# Changing a minibinder against odorant-binding protein 50d

The target was odorant-binding protein 50d from the melanogaster group.

Target sequence: MSDLSTLLLLLIMPPFLAADPDCSQRPDITSLKNCCRLPYLNLTSYNSQCGQYLVNGAHITPCSFECIFTAAKVLNGTSLITENVEKMLLPMLDSQEFVQVYVDGFNYCSGQEQAMVKSLKRRRMPTVGKCSSMAVMYGLCSHRYVYRNCPDSIWSKTAGCNDAREFSIHCEDKLTG

Starting binder: DQDVVFLIMDGLFVLMEEDEDADLDSALEFVNDVLKILYPNDKPKRKKTFKIFKKILKEFFGDEDVDKF

Computed backbone of the complex, before any changes:
């Protein structure tokens, strides 16, 4: 009797609300916008080679990133050529600190290649030819890495921003993998 | 705004990872809902940003007839 009641309490009150319900409570998105004051990635540094994909404000697309990564020799099929990433980033960023954080991000993301391919194929999104989605997926992954590893000097230390970063680290990575 | 684009795309792919049946219409509905939260009082900015996401998402779904000038 008491052992069954104790077991039921553990089932209905895993502690448990604090661990999991935070992932059901989306943080205030308006505070997320300015939490990491990342420098602008100047994609127009590739205008001579990729300018056709850099018009009308839609610069972060499968086609623009594939063109840029190919021109910079950073992409081979679905694989990231990590030794060429720094050279690609130098004309895009004004700060060596941010170049290094992005390089670290791309190095981490190169290990996610097969998961990205599997995810894109499940969604019927191209991984080869045409405008492959691989380059922009590496860009998304690295930007997420940089956000989570934002240098303290440009991190907004408000409660809203700190809570949002904890949500991103705890919920979006661990729950979906 | 580059950071907003990355933020919305991160949220979109996280949500789509959990819903294997997500399609272009579902993705655009998510984008619209997030834009209402981010820009509740700026309808022109919501419309401009939504138009950008329409183009981004059409490229993801594999159609080479993506409109460009």
């Amino acid at each position: 009797m008491s052992d069954l009641s104790t077991l039921l309490l553990l089932l209905i009150m895993p502690p448990f609300l604090a661990a999991d319900p935070d992932c059901s409570q989306r943080p205030d998105i308006t505070s997320l916008k300015n939490c990491c004051r990342l420098p602008y990635l100047n994609l127009t540094s590739y205008n001579s080679q990729c300018g056709q994909y850099l018009v009308n404000g839609a610069h972060i697309t499968p086609c623009s990133f594939e063109c840029i990564f190919t021109a910079a020799k950073v992409l081979n099929g679905t694989s990231l050529i990590t030794e060429n990433v720094e050279k690609m980033l130098l004309p895009m960023l004004d700060s060596q600190e941010f170049v290094q954080v992005y390089v670290d991000g791309f190095n981490y993301c190169s290990g996610q290649e097969q998961a990205m391919v599997k995810s894109l194929k499940r969604r019927r999104m191209p991984t080869v030819g045409k405008c492959s989605s691989m380059a922009v997926m590496y860009g998304l992954c690295s930007h997420r890495y940089v956000y989570r590893n934002c240098p303290d000097s440009i991190w907004s230390k408000t409660a809203g921003c700190n809570d949002a970063r904890e949500f991103s680290i705890h919920c979006e990575d661990k729950l979906t993998g | 705004d580059q950071d907003v684009v990355f933020l919305i795309m991160d949220g979109l792919f996280v949500l789509m990872e959990e819903d294997e049946d997500a399609d272009l219409d579902s993705a655009l509905e998510f984008v619209n809902d997030v834009l209402k939260i981010l820009y509740p009082n700026d309808k022109p900015k919501r419309k401009k940003t939504f138009k950008i996401f329409k183009k981004i998402l059409k490229e993801f779904f594999g159609d080479e007839d993506v409109d460009k000038f």

All structures and binding outcomes here were computed by prediction, and none was measured experimentally.

## 1. Q2F/I52L

The binder changes Q2F/I52L caused a large decrease in predicted affinity. In helix 1, Q2 had packed against target Y40, L41 and I60 and hydrogen-bonded to the L41 backbone. In helix 3, I52 had rested on target G57 and A58. The candidate could not be placed reliably. Phenylalanine lacks glutamine's hydrogen-bonding amide, a possible cause, but the starting design remained the baseline without either change being tested alone.

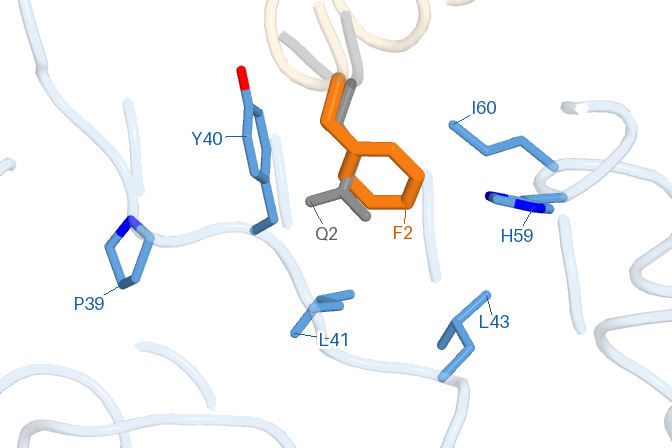
Binder Q2F near target Y40, L41 and I60, with the old side chain gray, the new one orange and target residues blue. Throughout, dashed lines are the polar contacts of just the one model drawn; a bond that most other predictions lack is treated as absent in the text.

## 2. D3G/E18Q

With D3G/E18Q, predicted affinity was essentially unchanged. Both positions lay in helix 1, where D3 had only grazed the target and E18 had no lasting contact. Neither replacement engaged the target, although binder L38 settled against target T30. The two acids appeared dispensable, and the baseline stayed.

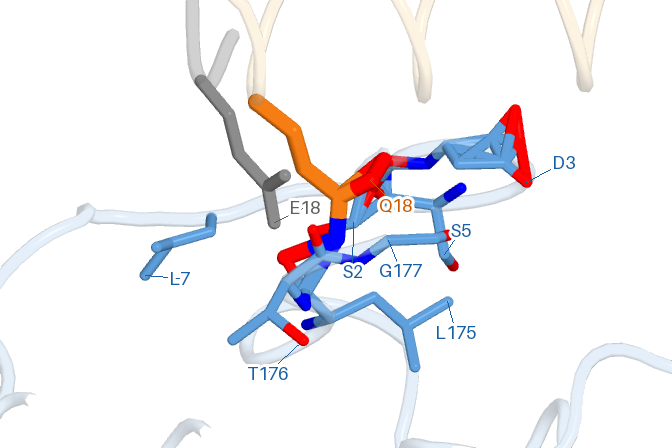
Binder E18Q with target residues including L175, T176 and G177.

## 3. L38A/F60M

L38A/F60M was predicted to bind far more weakly and was dropped. Binder F60, in helix 3, had packed against target P62, M125, S133 and V136, whereas methionine reached only P62. In helix 2, alanine lost L38's faint contact with target T30. The pose shifted, and binder K55 and E59 lost packing contacts. A flexible chain probably replaced the broad aromatic ring poorly.

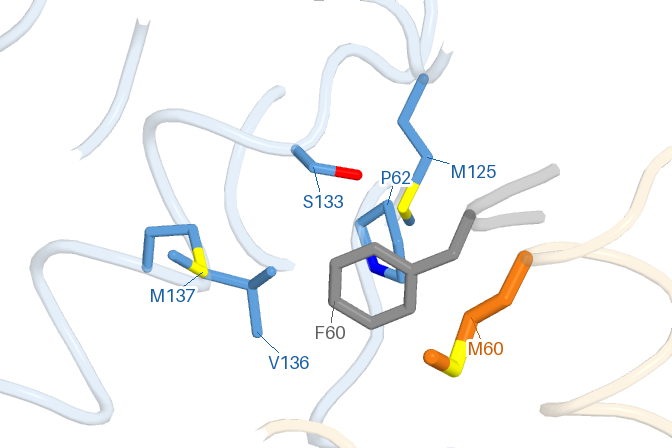
Binder F60M beside target P62, M125, S133, V136 and M137.

## 4. E20N/L38Y

Predicted affinity decreased with E20N/L38Y, leaving the baseline in place. Binder loop residue E20 had made no steady contact, while N20 hydrogen-bonded to target R122 and, through backbone, R123. Y38 packed against target T30 and K33 and hydrogen-bonded to the I29 backbone. These added contacts did not explain the decline.

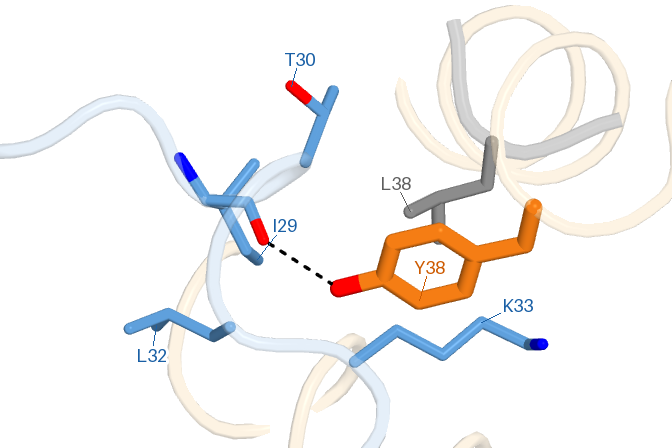
Binder L38Y near target I29, T30, L32 and K33.

## 5. F6M/E20I

F6M/E20I was far inferior by the score and was discarded. Binder F6, in helix 1, had packed against target L41, I60, L140 and H143, a largely hydrophobic surface suited to an aromatic ring. No dependable pose emerged. Since E20 had lacked stable contacts, loss of the ring was the likelier cause.

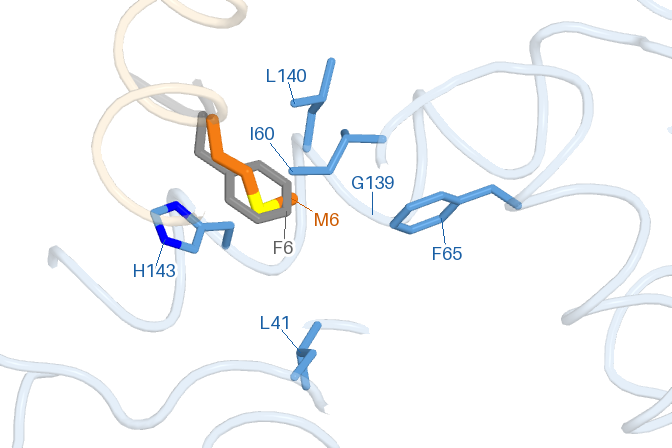
Binder F6M among target L41, I60, L140 and H143.

## 6. E18S/F61Q

The E18S/F61Q candidate was predicted to bind much worse, so the baseline held. Binder F61, in helix 3, had lain against target M125, and the new complex was too uncertain to interpret. Position 18 had already tolerated glutamine, which suggested that the damage came from making a nonpolar contact with methionine polar.

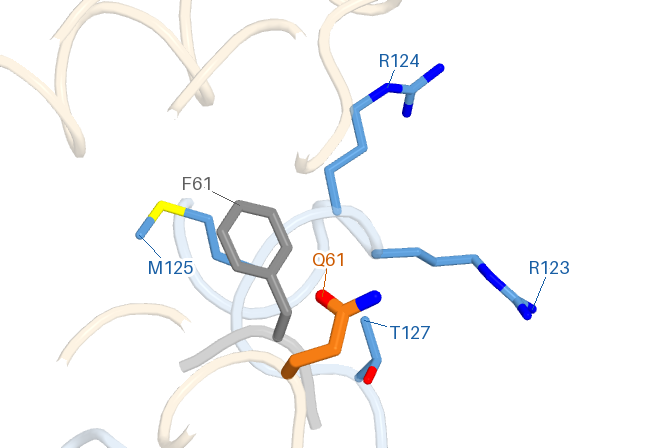
Binder F61Q near target R123, R124, M125 and T127.

## 7. Q2A/F69R

Q2A/F69R sharply decreased predicted affinity and was not kept. The binder's terminal F69 had no persistent target contact, while alanine removed most of the Q2 side chain from beside target Y40, L41 and I60. Again no reliable pose was found. Both a large and a small replacement now pointed to a need for glutamine, although an effect of F69R on folding remained possible.

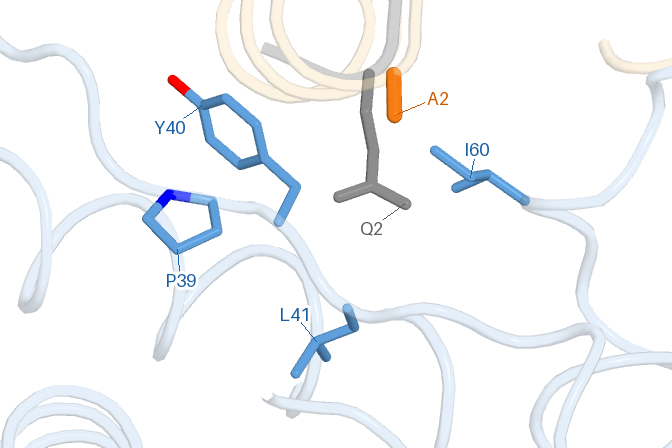
Binder Q2A beside target P39, Y40, L41 and I60.

## 8. D10Q/I37K

D10Q/I37K was predicted to bind more tightly and became the baseline. In helix 1, D10 had formed a salt bridge with target R144; Q10 instead packed against R144 and hydrogen-bonded to H143. In helix 2, I37 had only brushed target I29 and T30, whereas K37 packed against D28 and T30 and formed a salt bridge with D28. Binder L38 also gained packing on T30. The new charge pair plausibly helped, but neither change was isolated.

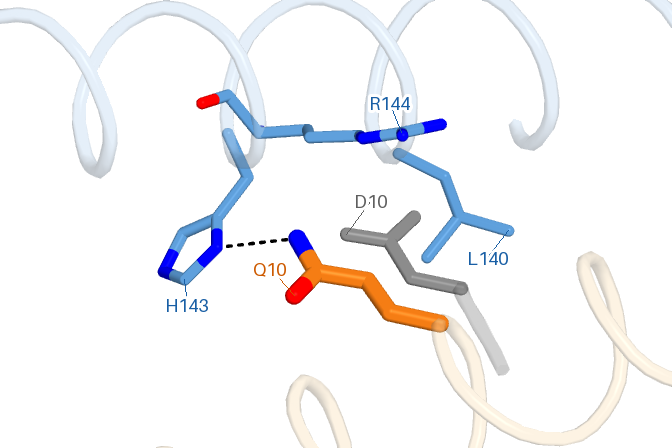
Binder D10Q beside target L140, H143 and R144.

## 9. M9Q/I56F

Against the new baseline, M9Q/I56F was predicted to bind worse and was set aside. In helix 1, Q9 kept M9's contact with target L140 and added a hydrogen bond to the I60 backbone. In helix 3, F56 packed against target T61 and P62, which I56 had scarcely reached. However, binder V5 lost target I60. The new contacts may not have repaid the cost of putting an amide against leucine.

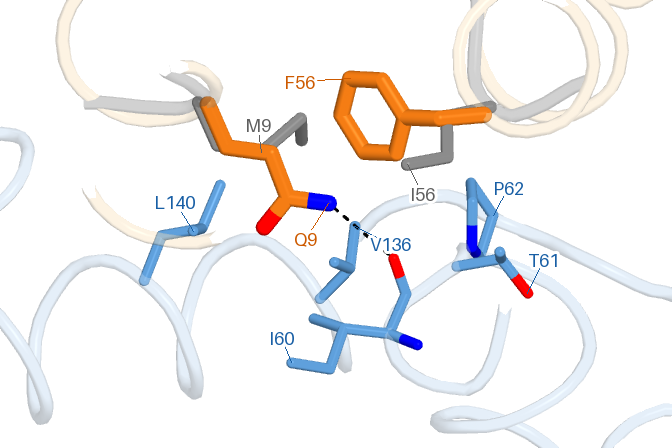
Binder M9Q and I56F with target I60, T61, P62, V136 and L140.

## 10. Q2I/E59R

Predicted affinity fell steeply with Q2I/E59R, and neither change was retained. Binder E59, in helix 3, had packed along target T61, P62 and C63, hydrogen-bonding to T61 and the C63 backbone. Arginine, which cannot accept such bonds through its side chain, merely grazed P62. Binder I2 lost all of Q2's contacts and only brushed target H59. New packing by binder D3, V14 and I56 apparently could not compensate.

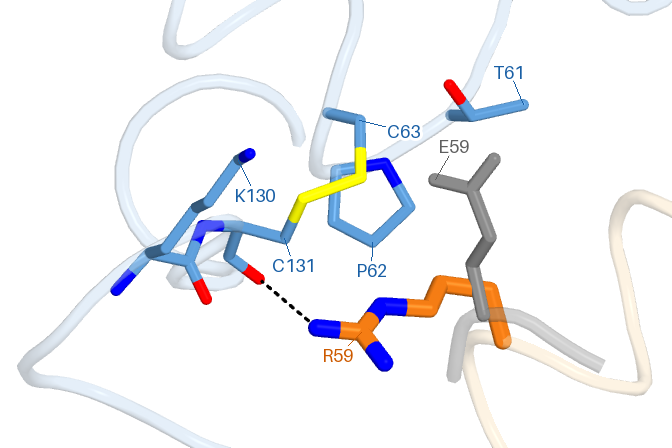
Binder E59R near target T61, P62, C63, K130 and C131.

## 11. M16W/F60I

M16W/F60I was inferior by the score, and the baseline stood. In helix 1, W16 reproduced M16's packing on target R123 and M125 and its backbone hydrogen bond to R123. Isoleucine at binder position 60 kept target M125 but lost P62, S133 and V136. Like methionine earlier, it covered only part of the phenylalanine's site, the probable source of the decline.

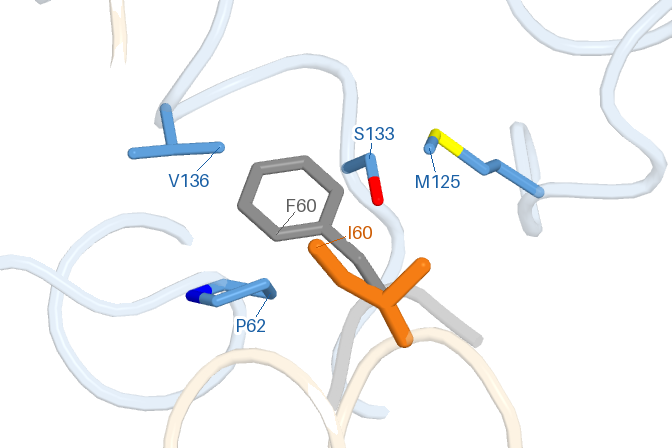
Binder F60I beside target P62, M125, S133 and V136.

## 12. M9I/F61V

M9I/F61V was predicted to bind more weakly and was not carried forward. Binder I9 kept target L140 and added I60, but V61 lost M125 and made only glancing contact with R124. Binder F13 picked up M125, while Q2 lost target I60 and K55 lost target A58. Valine was perhaps too short to replace the ring.

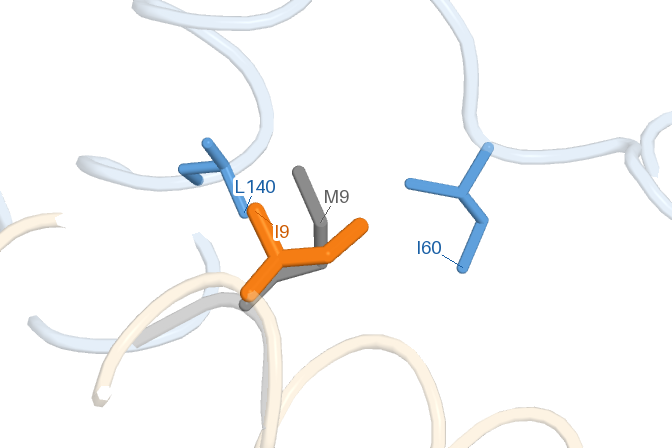
Binder M9I beside target I60 and L140.

## 13. F6P/F61I

For F6P/F61I, predicted affinity decreased greatly, and the candidate was rejected. It gave no trustworthy pose after losing two binder rings, F6 on target I60, L140 and H143, and F61 on target M125. Proline also lacks the backbone NH needed for helical hydrogen bonding and may have distorted helix 1.

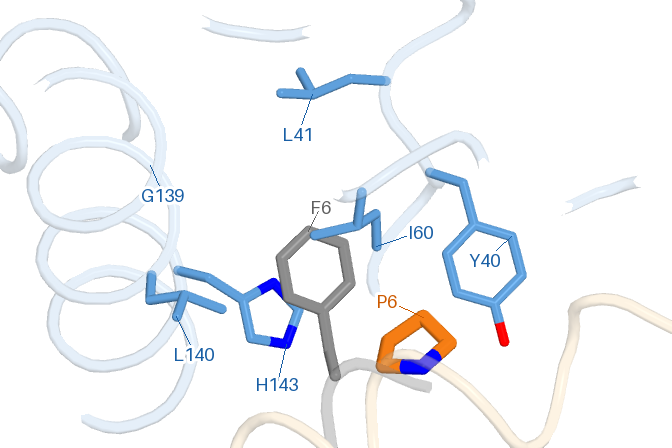
Binder F6P among target L41, I60, L140 and H143.

## 14. Q10G/I52V

Q10G/I52V was predicted to bind about as well as the baseline, which was retained. Binder V52 preserved I52's packing on target G57 and A58, while G10 gave up the contacts with target H143 and R144. Those contacts therefore seemed inessential, hinting that candidate 8 had owed more to K37 or to removal of D10.

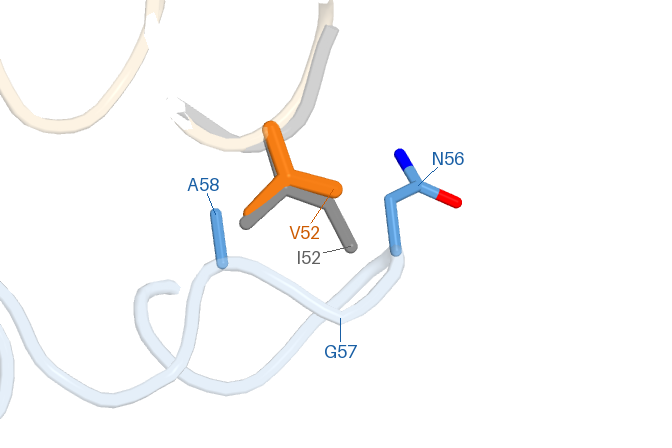
Binder I52V near target N56, G57 and A58.

## 15. F6N/F13N

F6N/F13N was predicted to bind far worse and was abandoned. In the baseline, binder F13 in helix 1 had packed against target M137 and L175. With both rings replaced by small amides, the binder's placement was uncertain. Every F6 replacement so far had accompanied a large decline, so this result said little about F13 itself.

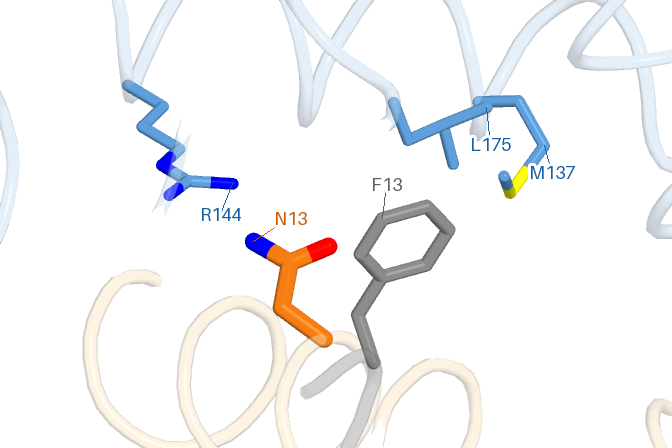
Binder F13N, laid onto the earlier design's pose, with target M137, R144 and L175.

## 16. F13Q/K37R

Predicted affinity increased with F13Q/K37R, which became the baseline. Binder Q13 only skimmed target M137, L140 and R144, showing that a ring was not required here. R37 kept the salt bridge with target D28 and the packing on T30, and binder V4 gained contact with target K33. Arginine's broader charged group may have suited D28, but the contacts did not clearly explain the gain or identify which change produced it.

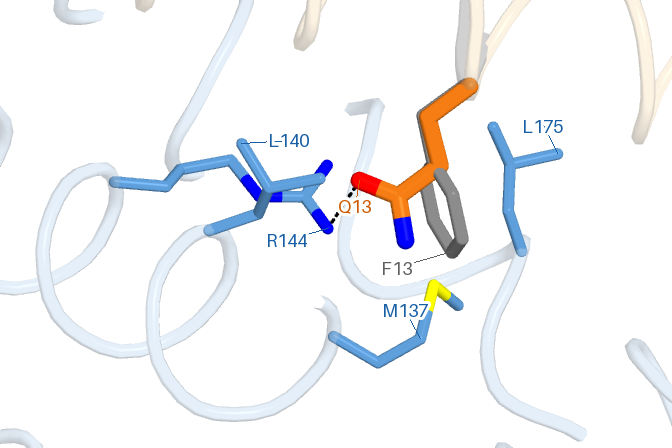
Binder F13Q near target M137, L140, R144 and L175.

## What the predictions favored

The best design was candidate 16, carrying D10Q/F13Q/I37R relative to the start. It was predicted to bind far better than the starting binder, with a confidently modelled interface.

Final binder: DQDVVFLIMQGLQVLMEEDEDADLDSALEFVNDVLKRLYPNDKPKRKKTFKIFKKILKEFFGDEDVDKF

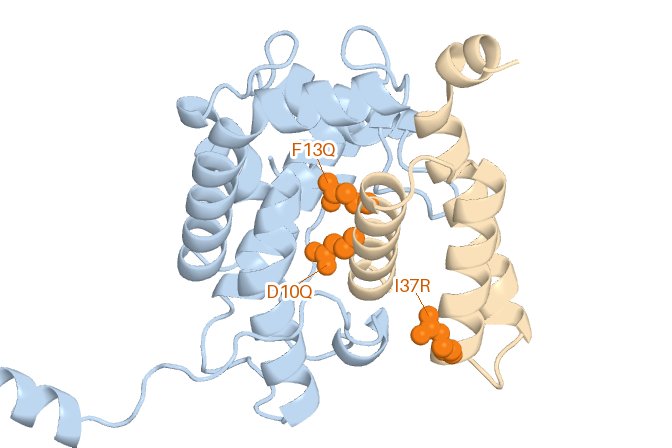
The final complex, with the target pale blue, the binder pale orange and side chains that differ from the start as orange spheres.

The predictions favored three phenylalanines on the binder: F6 against target I60, L140 and H143, F60 against target P62, M125, S133 and V136, and F61 against target M125. They also favored two polar anchors, binder Q2 at the target L41 backbone and binder E59 at target T61 and C63. A positive side chain at binder position 37, facing target D28, appeared in both improvements. Because changes came in pairs, each assignment remained an inference.

Binder position 10 tolerated glycine, 13 accepted glutamine and 52 accepted valine. The changes to avoid, by these predictions, were aliphatic or polar replacements for the three rings, nonpolar residues at position 2 and charge reversal at position 59. Extra contacts at binder positions 9, 20, 38 and 56 did not by themselves signal higher predicted affinity.